The starting design is a 63-residue minibinder of three helices, modelled against a DinB-like domain-containing protein from the Asgard group. All structures and binding effects described here are computed, and none has been measured.

Target sequence: MQYTTKTFLKKMKYRRKHWDSLINTIIKKRLDKEKISEKWYFKDVICHITWYDIEVLKALETKSIVESKFWNASISERNEMIFNDTQEITLDKILKESKRVFKDLINKIEDLSDEDLNSDEYIKRKSDKRITWDFVGANDFWHFEDHEDVLIERFDLDYGM

Starting binder: LRVRFGFKADELISAALLLSGPPSEDEEIISRVKDPAYREVVRAFADYREARRQADIEDDLEQ

Structure prediction before any mutation:
């Protein structure tokens, strides 16, 4: 058993603290006003991560992704759906939503037993099996860690893990 | 990242945005990249993030 619920929550909170620190740095330096890529600004990264957290929370609540339009779409389709749906939301609003969703996710994980956290059948999937903590981690803190690396590189930040 | 792979920052940023999902879908995404040079960047980033994730998991196990 790789993680208990307690140790996994500690990791989630620790990694979120680092992400929040980077968010504050980006805003303080006004880098949210700079393009990250051809179409994306910092707001778009936050929206993207937030939507994944929302969909993880839904998957934990329903215990299935078999019927999920989001999880059954390709990554390219998901990214386009999120981008198109979020062009009107402000950075301030999505930052508030990001915090609320993360808190809800933490509360949901707190309710999981160690056995459920380490089960590869807790969330029903179409064809494969995946351990709960691996699914959550890949779409939460390992996900925003990917963007941390990108943002640090894009803006030449002196920022450690 | 740039130091490890020798790729330009813009290429790495684009690859990370393209791979914004679980690693299990990386091979499908990589296979759809038509430009061979860009596909190499996307594959390198996918390999890097998986190695980082595995090292993180190993570190957690040791503590």
């Amino acid at each position: 058993m790789q993680y208990t619920t307690k140790t996994f929550l500690k990791k989630m909170k620790y990694r979120r603290k680092h992400w929040d620190s980077l968010i504050n740095t980006i805003i303080k330096k006004r880098l949210d006003k700079e393009k990250i890529s051809e179409k994306w600004y910092f707001k778009d990264v936050i929206c993207h991560i937030t939507w994944y957290d929302i969909e993880v929370l839904k998957a934990l609540e329903t215990k299935s992704i078999v019927e999920s339009k989001f999880w059954n779409a390709s990554i390219s389709e998901r990214n386009e759906m999120i981008f198109n749906d979020t062009q009107e939301i402000t950075l301030d609003k999505i930052l508030k939503e990001s915090k609320r969703v993360f808190k809800d996710l933490i509360n949901k994980i707190e309710d999981l037993s160690d056995e459920d956290l380490n089960s590869d059948e807790y969330i029903k999937r179409k064809s494969d099996k995946r351990i709960t903590w691996d699914f959550v981690g890949a779409n939460d803190f390992w996900h925003f860690e990917d963007h941390e690396d990108v943002l640090i590189e894009r803006f030449d930040l002196d920022y450690g893990m | 990242l740039r130091v490890r792979f020798g790729f330009k920052a813009d290429e790495l940023i684009s690859a990370a945005l393209l791979l914004s999902g679980p690693p299990s879908e990386d091979e499908e995404i990589i296979s759809r990249v038509k430009d061979p040079a860009y596909r190499e960047v996307v594959r390198a980033f996918a390999d890097y993030r998986e190695a980082r994730r595995q090292a993180d998991i190993e570190d957690d196990l040791e503590q």

The binder's opening loop lies beside target Asp149 and Glu153, helix 1 rests on target Trp40 and Val150, and helix 2 meets target Ile75. Helix 3 forms salt bridges with target Glu145, Asp146 and Asp149 and, farther along, with Lys11 and Arg15. Each round alters the incumbent, the best design so far, and is judged against it.

Round 1 introduces p.Pro22Asp in the loop after helix 1, where the proline only grazes target Ile75, Arg78, Arg130 and Asn139. The variant comes out far ahead in the prediction and becomes the incumbent. Asp22 forms a salt bridge with target Arg130 and a hydrogen bond with Asn139. A carboxylate probably suits this polar, positively charged spot, to which proline offers little.

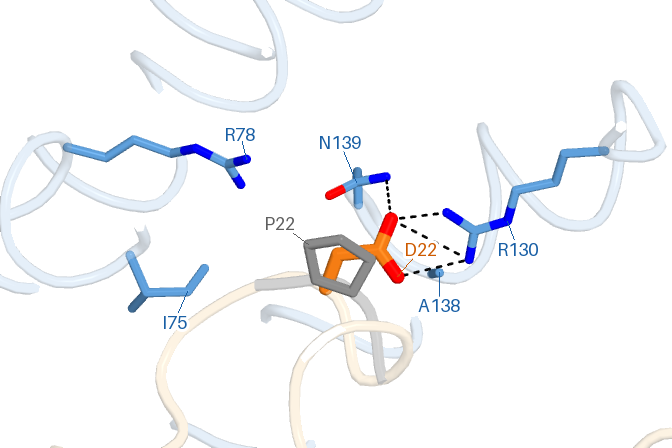
The p.Pro22Asp site near target Arg130 and Asn139, with the old side chain gray, the new one orange and target residues blue. Each close-up shows one of several predicted models, with close polar atoms joined by dashes; a bond that most other predictions lack is treated as absent in the text.

Round 2 combines p.Ala9Ser, p.Ile13Gln, p.Leu18Ala and p.Asp22Pro. Ala9 rests on target Glu153, Ile13 on Ile36, Val150 and Arg154, Leu18 brushes Ile75, and Asp22 holds Arg130 and Asn139. The combination is predicted to bind worse. The pose shifts, and none of the new residues makes a firm contact. Losing the Asp22 salt bridge probably contributes, although the changes cannot be separated.

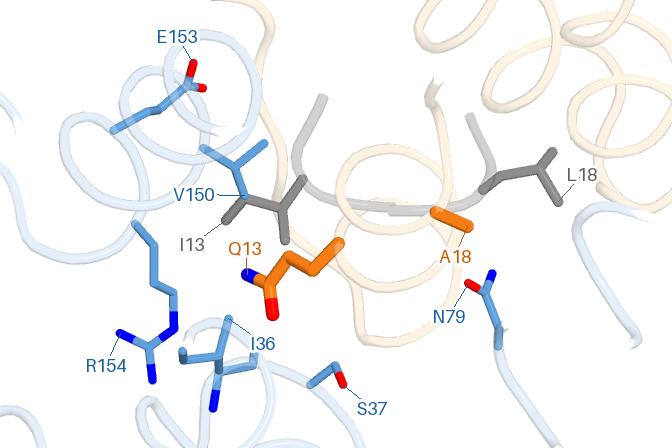
The p.Ile13Gln and p.Leu18Ala sites with target Ile36, Asn79, Val150 and Arg154.

Round 3 brings p.Ala9Met, p.Asp22Glu, p.Tyr48Trp and p.Asp56Ser. Ala9 and Asp22 have the contacts just described, Tyr48 in helix 3 hydrogen-bonds to target Asp149, and Asp56 engages target Lys11, Arg15 and Trp142. This variant scores far below the incumbent. No reliable binding arrangement emerges, so new contacts cannot be read. Serine cannot replace the salt bridges of Asp56, which is one possible cause.

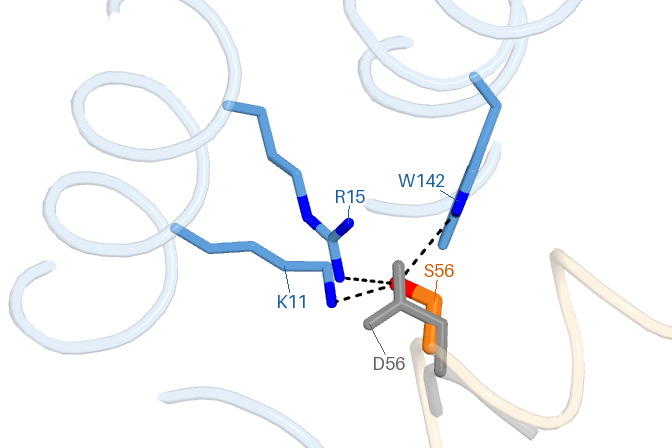
The p.Asp56Ser site with target Lys11, Arg15 and Trp142.

In round 4, p.Arg2Glu reverses the charge of a loop residue that has a salt bridge and a backbone hydrogen bond to target Glu153. The change is predicted to diminish binding. Glu2 sits close to that same glutamate, so attraction has probably given way to repulsion.

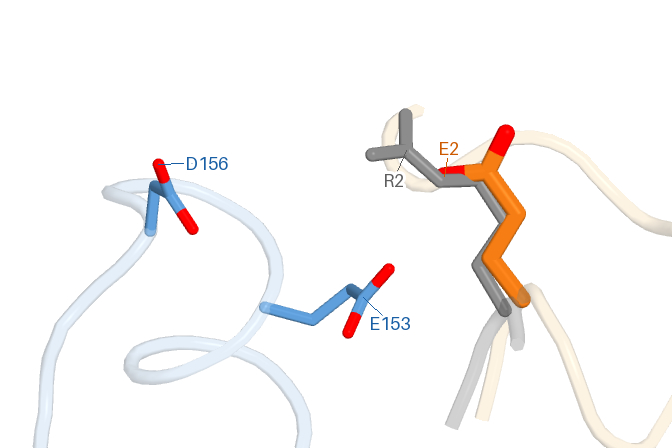
The p.Arg2Glu site with target Glu153 and Asp156.

Round 5 makes p.Ile13Val, p.Ser14Asp and p.Leu18Gly in helix 1, with p.Glu25Asp in helix 2. Ile13 lies against target Ile36, Val150 and Arg154, Ser14 has no stable partner, Leu18 skims Ile75, and Glu25 touches Ile75 and pairs with Arg78. The result is a better predicted binder, and all four changes are kept. In a shifted pose, Val13 meets target Ser37, Asp14 hydrogen-bonds to Ser37 despite nearby Glu38, the Gly18 backbone bonds to Asn79, and Asp25 retains only Ile75. The opening loop also gains contacts with target Ile152 and Glu153. Smaller side chains may let the binder settle differently, but no single change can be credited.

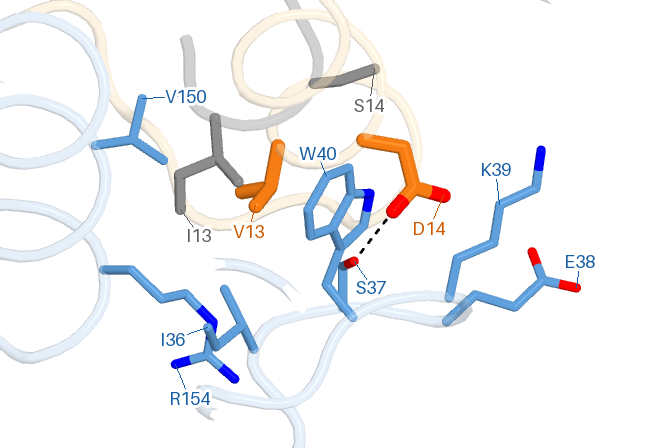
The p.Ile13Val and p.Ser14Asp sites with target Ile36, Ser37, Glu38 and Lys39.

Round 6 alters helix 3 through p.Arg53Asp, p.Asp56Asn and p.Asp60Glu. Arg53 pairs with target Asp134 and lies on Trp142, Asp56 pairs with Lys11 and Arg15, and Asp60 contacts Tyr3 and Lys11. The variant falls behind in the prediction. Asp53 now sits near the like charges of target Glu145 and Asp146, and Asn56 has no salt bridges. Glu60 reaches both Lys11 and Arg15 of the target, apparently without making up for the poorer charge matching.

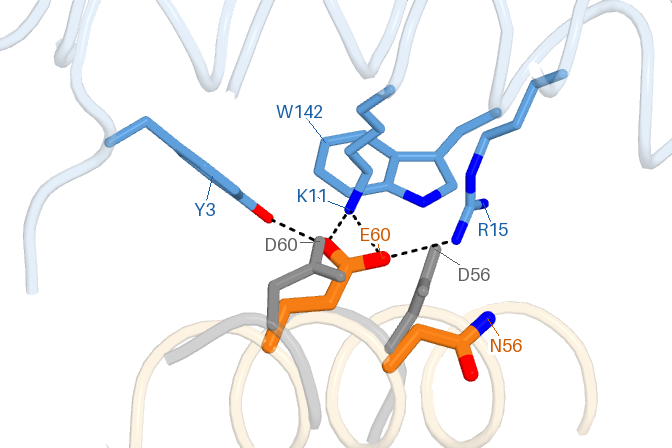
The p.Asp60Glu and p.Asp56Asn sites with target Tyr3, Lys11, Arg15 and Trp142.

Round 7 adds a hydroxyl to the opening loop with p.Phe7Tyr. In the incumbent, Phe7 presses against target Val150 and Glu153 and makes a backbone hydrogen bond with the latter. Predicted binding is much worse. Tyr7 touches only Glu153, and binder residues 5, 6 and 8 lose hydrogen bonds involving the backbone. The polar hydroxyl may fit poorly beside target Val150, displacing the loop.

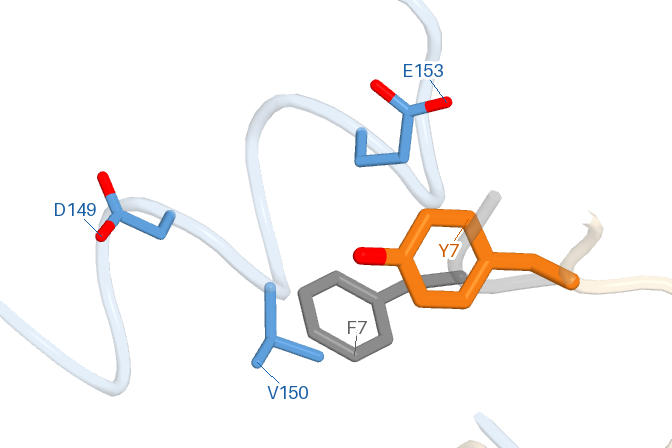
The p.Phe7Tyr site with target Asp149, Val150 and Glu153.

Round 8 tries p.Phe7Val, replacing the same ring on target Val150 and Glu153 with a small branched group. It scores far below the incumbent. Val7 makes no lasting contact, and binder Arg2, Arg4 and Phe5 lose contacts too. Taken with the tyrosine result, this suggests that the loop needs a large, wholly nonpolar anchor here.

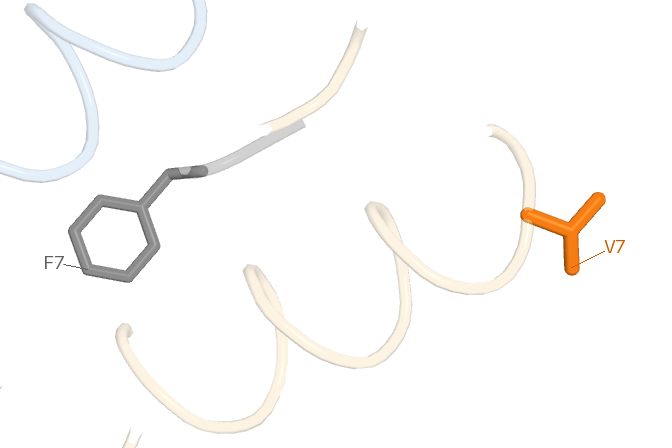
The p.Phe7Val site, with the old binder laid onto the new pose and no target residue close enough to draw.

In round 9, p.Val13Leu enlarges the helix 1 residue that touches target Ser37. The variant is a far poorer predicted binder. Leu13 reaches target Ile36 and Val150, but binder Phe7 loses Val150, and Phe5 and Gly6 lose their backbone bonds to Glu153. In this pose the extra bulk seems to compete with the loop, so a new hydrophobic contact comes at the cost of existing ones.

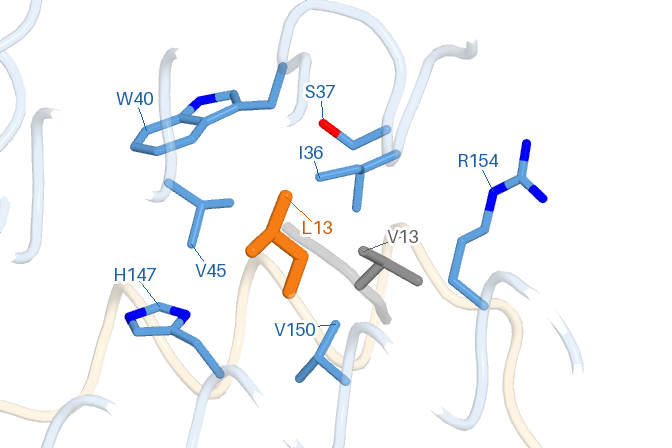
The p.Val13Leu site with target Ile36, Ser37 and Val150.

Round 10 joins p.Arg2Tyr, p.Ala16Leu and p.Arg53Tyr. Arg2 touches target Ile152 and bonds to the Tyr159 backbone, Ala16 lightly meets His147 and Val150, and Arg53 holds Asp134 and Trp142. Together they are predicted to diminish binding sharply. Tyr2 lies on target Asp149, Leu16 on Val150, and Tyr53 keeps Trp142 but has only a hydrogen bond to Asp134. Binder residues 6 to 8 lose hydrogen bonds, so crowding of the loop and the loss of two positive charges are both plausible causes.

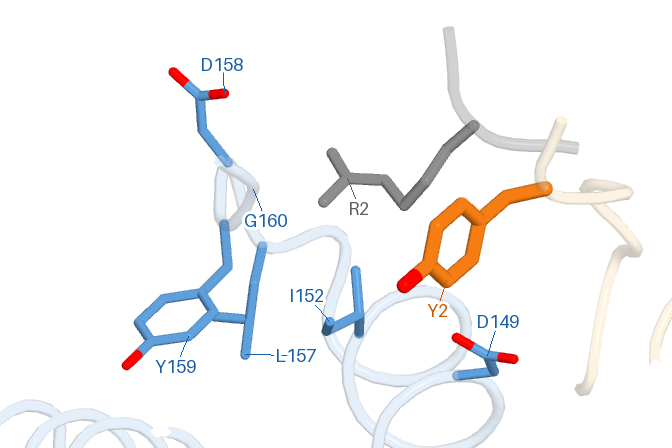
The p.Arg2Tyr site with target Asp149, Ile152 and Tyr159.

Round 11 comprises p.Arg2Ser, p.Gly6Tyr, p.Val13Tyr and p.Glu28His. Arg2 contacts target Ile152 and Tyr159, the Gly6 backbone bonds to Glu153, Val13 touches Ser37, and Glu28 in helix 2 hydrogen-bonds to Ser74, Ile75 and Ser76. The design comes out far behind in the prediction. Ser2 and His28 find no stable partners, Tyr6 scarcely reaches target Glu153, and Tyr13 takes up Val150 while binder Phe7 loses Glu153. Weakening two separate regions at once probably explains the drop.

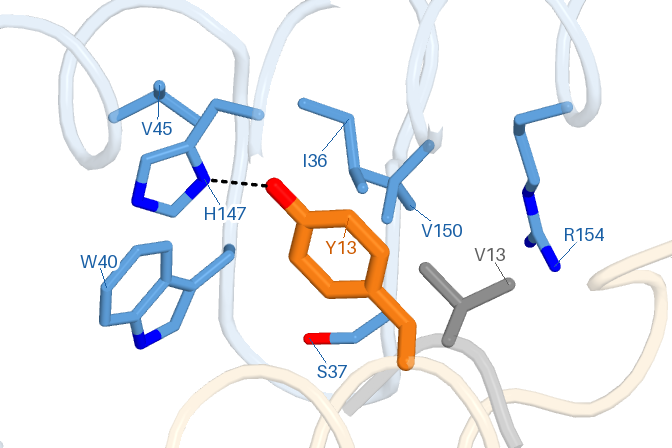
The p.Val13Tyr site with target Ile36, Ser37 and Val150.

Round 12 makes p.Leu61Phe near the end of helix 3, where the leucine touches target Gln2. Predicted binding is essentially unchanged, and the incumbent stays. Phe61 spreads across target Met1, Gln2 and Tyr3, but contact with this possibly mobile chain end seems to add little.

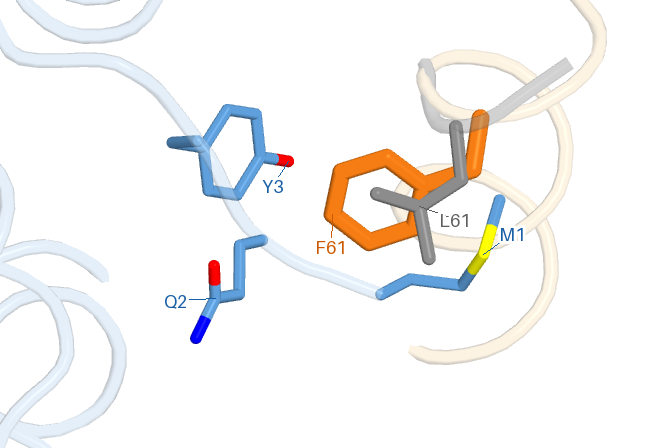
The p.Leu61Phe site with target Met1, Gln2 and Tyr3.

Round 13 combines p.Arg4Gln, p.Leu19Ala and p.Arg53Met. Arg4 lies on target Glu153, Leu19 grazes His48 and His143, and Arg53 engages Asp134 and Trp142. The variant is predicted to bind far worse. Its placement is too uncertain for contacts to be assigned. Removing two arginines that face acidic residues may be responsible, though neither loss is tested alone.

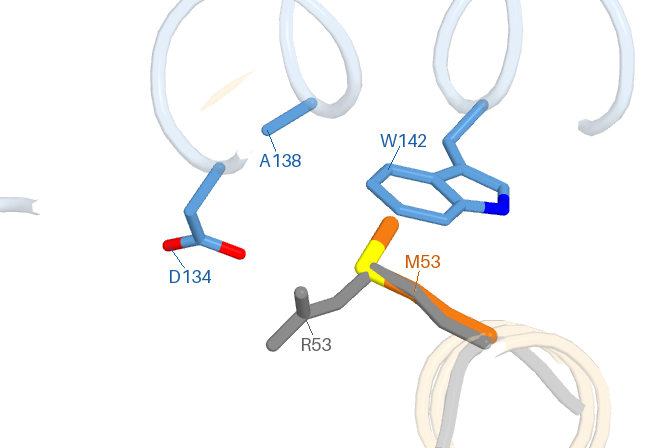
The p.Arg53Met site with target Asp134, Ala138 and Trp142, the variant laid onto the earlier design's pose.

In round 14, p.Val3Ile lengthens a loop residue that only just reaches target Glu153. The variant scores level with the incumbent and is not kept. Ile3 has no persistent contact, which suggests that this side chain contributes little to the interface.

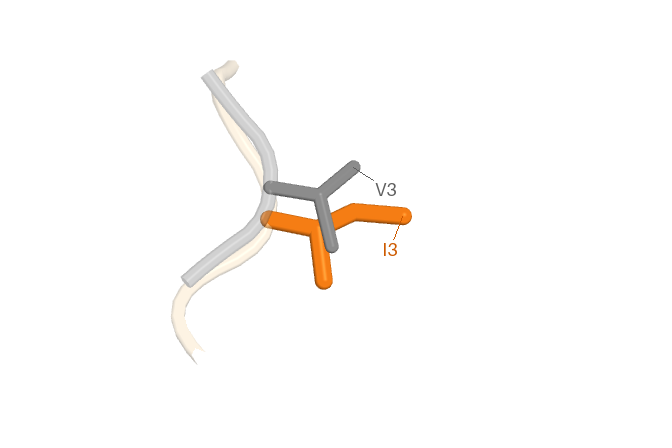
The p.Val3Ile site, with no target residue close enough to draw.

Round 15 introduces p.Asp47Glu, p.Glu50Arg and p.Glu62Leu in helix 3, all at positions without stable target contacts. The set is predicted to boost binding and is carried forward. The new residues make no stable contacts either, while binder Arg4 loses target Glu153 and Arg52 loses Glu145. The contacts do not explain the gain, although a steadier helix or a less negative binder might.

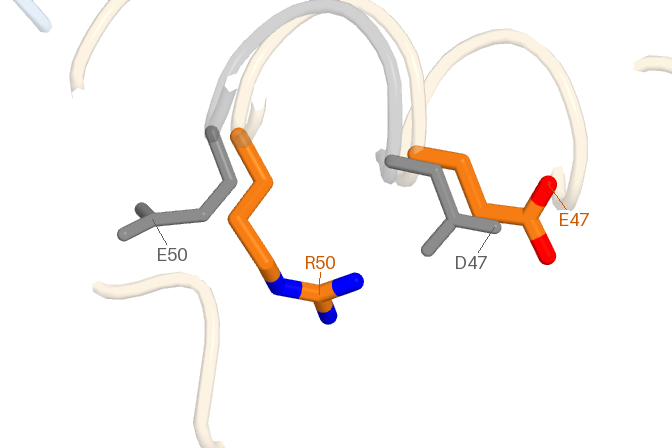
The p.Asp47Glu and p.Glu50Arg sites, with no target residue close enough to draw.

Round 16 tests p.Leu61Asp, putting a charge in place of the leucine on target Gln2. The prediction is about even, so leucine remains. Asp61 keeps only a marginal contact with that glutamine. Since phenylalanine also makes little difference, the position appears tolerant.

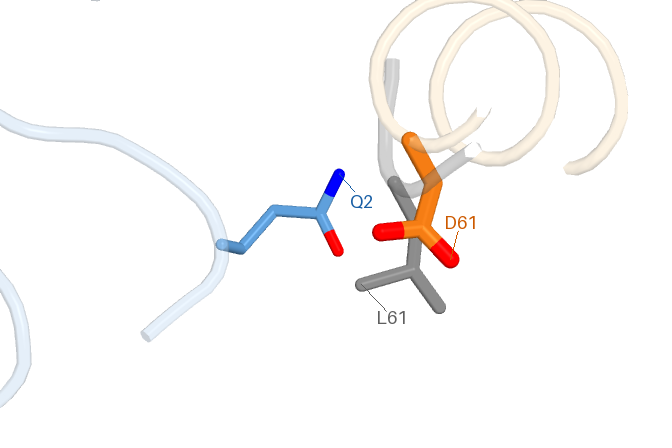
The p.Leu61Asp site with target Gln2.

Round 17 applies p.Glu28Lys, p.Phe45Tyr, p.Asp56Leu and p.Ile57Ala. Glu28 bonds to target residues 74 to 76, Phe45 covers Asp146, Asp149 and Val150, Asp56 holds Lys11, Arg15 and Trp142, and Ile57 lies on Trp133 and Trp142. This design scores far below the incumbent. Tyr45 gains hydrogen bonds to target Asp146 and Asp149 but leaves Val150, Lys28 and Ala57 lose their contacts, and Leu56 merely brushes Glu145. Binder Asp22 also loses its salt bridge. These combined losses probably outweigh the new bonds.

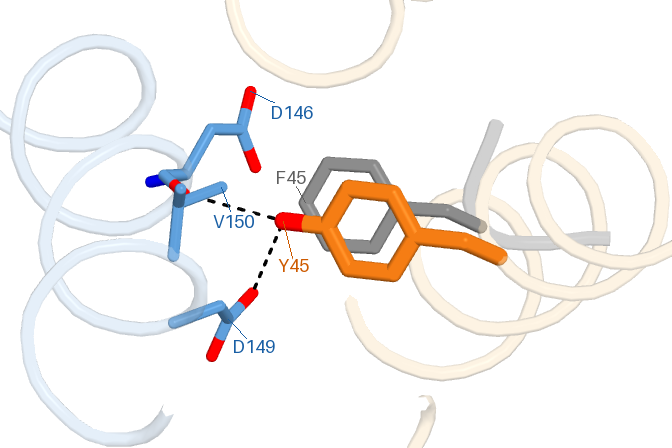
The p.Phe45Tyr site with target Asp146, Asp149 and Val150.

The best design is that of round 15, which is predicted to bind far better than the start and has a confidently modelled interface. It carries p.Pro22Asp from round 1, p.Ile13Val, p.Ser14Asp, p.Leu18Gly and p.Glu25Asp from round 5, and p.Asp47Glu, p.Glu50Arg and p.Glu62Leu from round 15.

Final binder: LRVRFGFKADELVDAALGLSGDPSDDEEIISRVKDPAYREVVRAFAEYRRARRQADIEDDLLQ

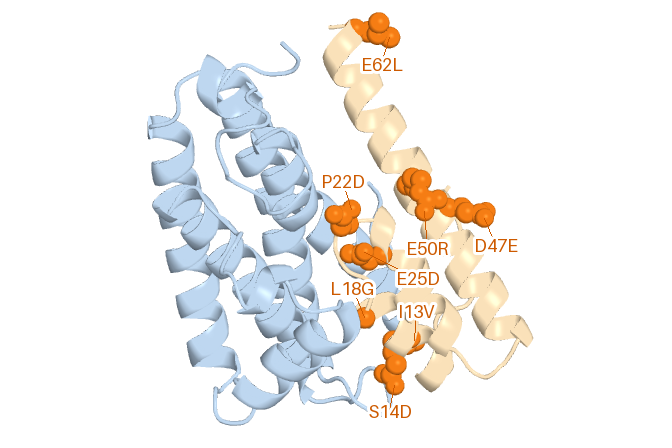
The final complex, with the target pale blue, the binder pale orange and side chains that differ from the start as orange spheres.

For this target, the predictions favor an opening loop whose backbone bonds to target Glu153, anchored by binder Phe7 on target Val150 and accompanied by a small valine at binder position 13. They also favor matched charges, with binder Asp22 facing target Arg130 and binder Arg2 beside the acidic patch around target Asp149 and Glu153. These four preferences rest on single changes.

Grouped changes give weaker support for keeping binder Glu28 at target Ser74 and Ser76, Arg53 at target Asp134, Asp56 at target Lys11 and Arg15, and hydrophobic Phe45 and Ile57 on the target's valine and tryptophans. Binder Leu17, Arg49 and Arg52 also carry the modelled interface but are never varied, while positions 3 and 61 tolerate the replacements tried. The predictions disfavor tyrosine or valine at binder position 7, added bulk at 13, carboxylates facing the target's acidic helix, and any new contact that dislodges the opening loop.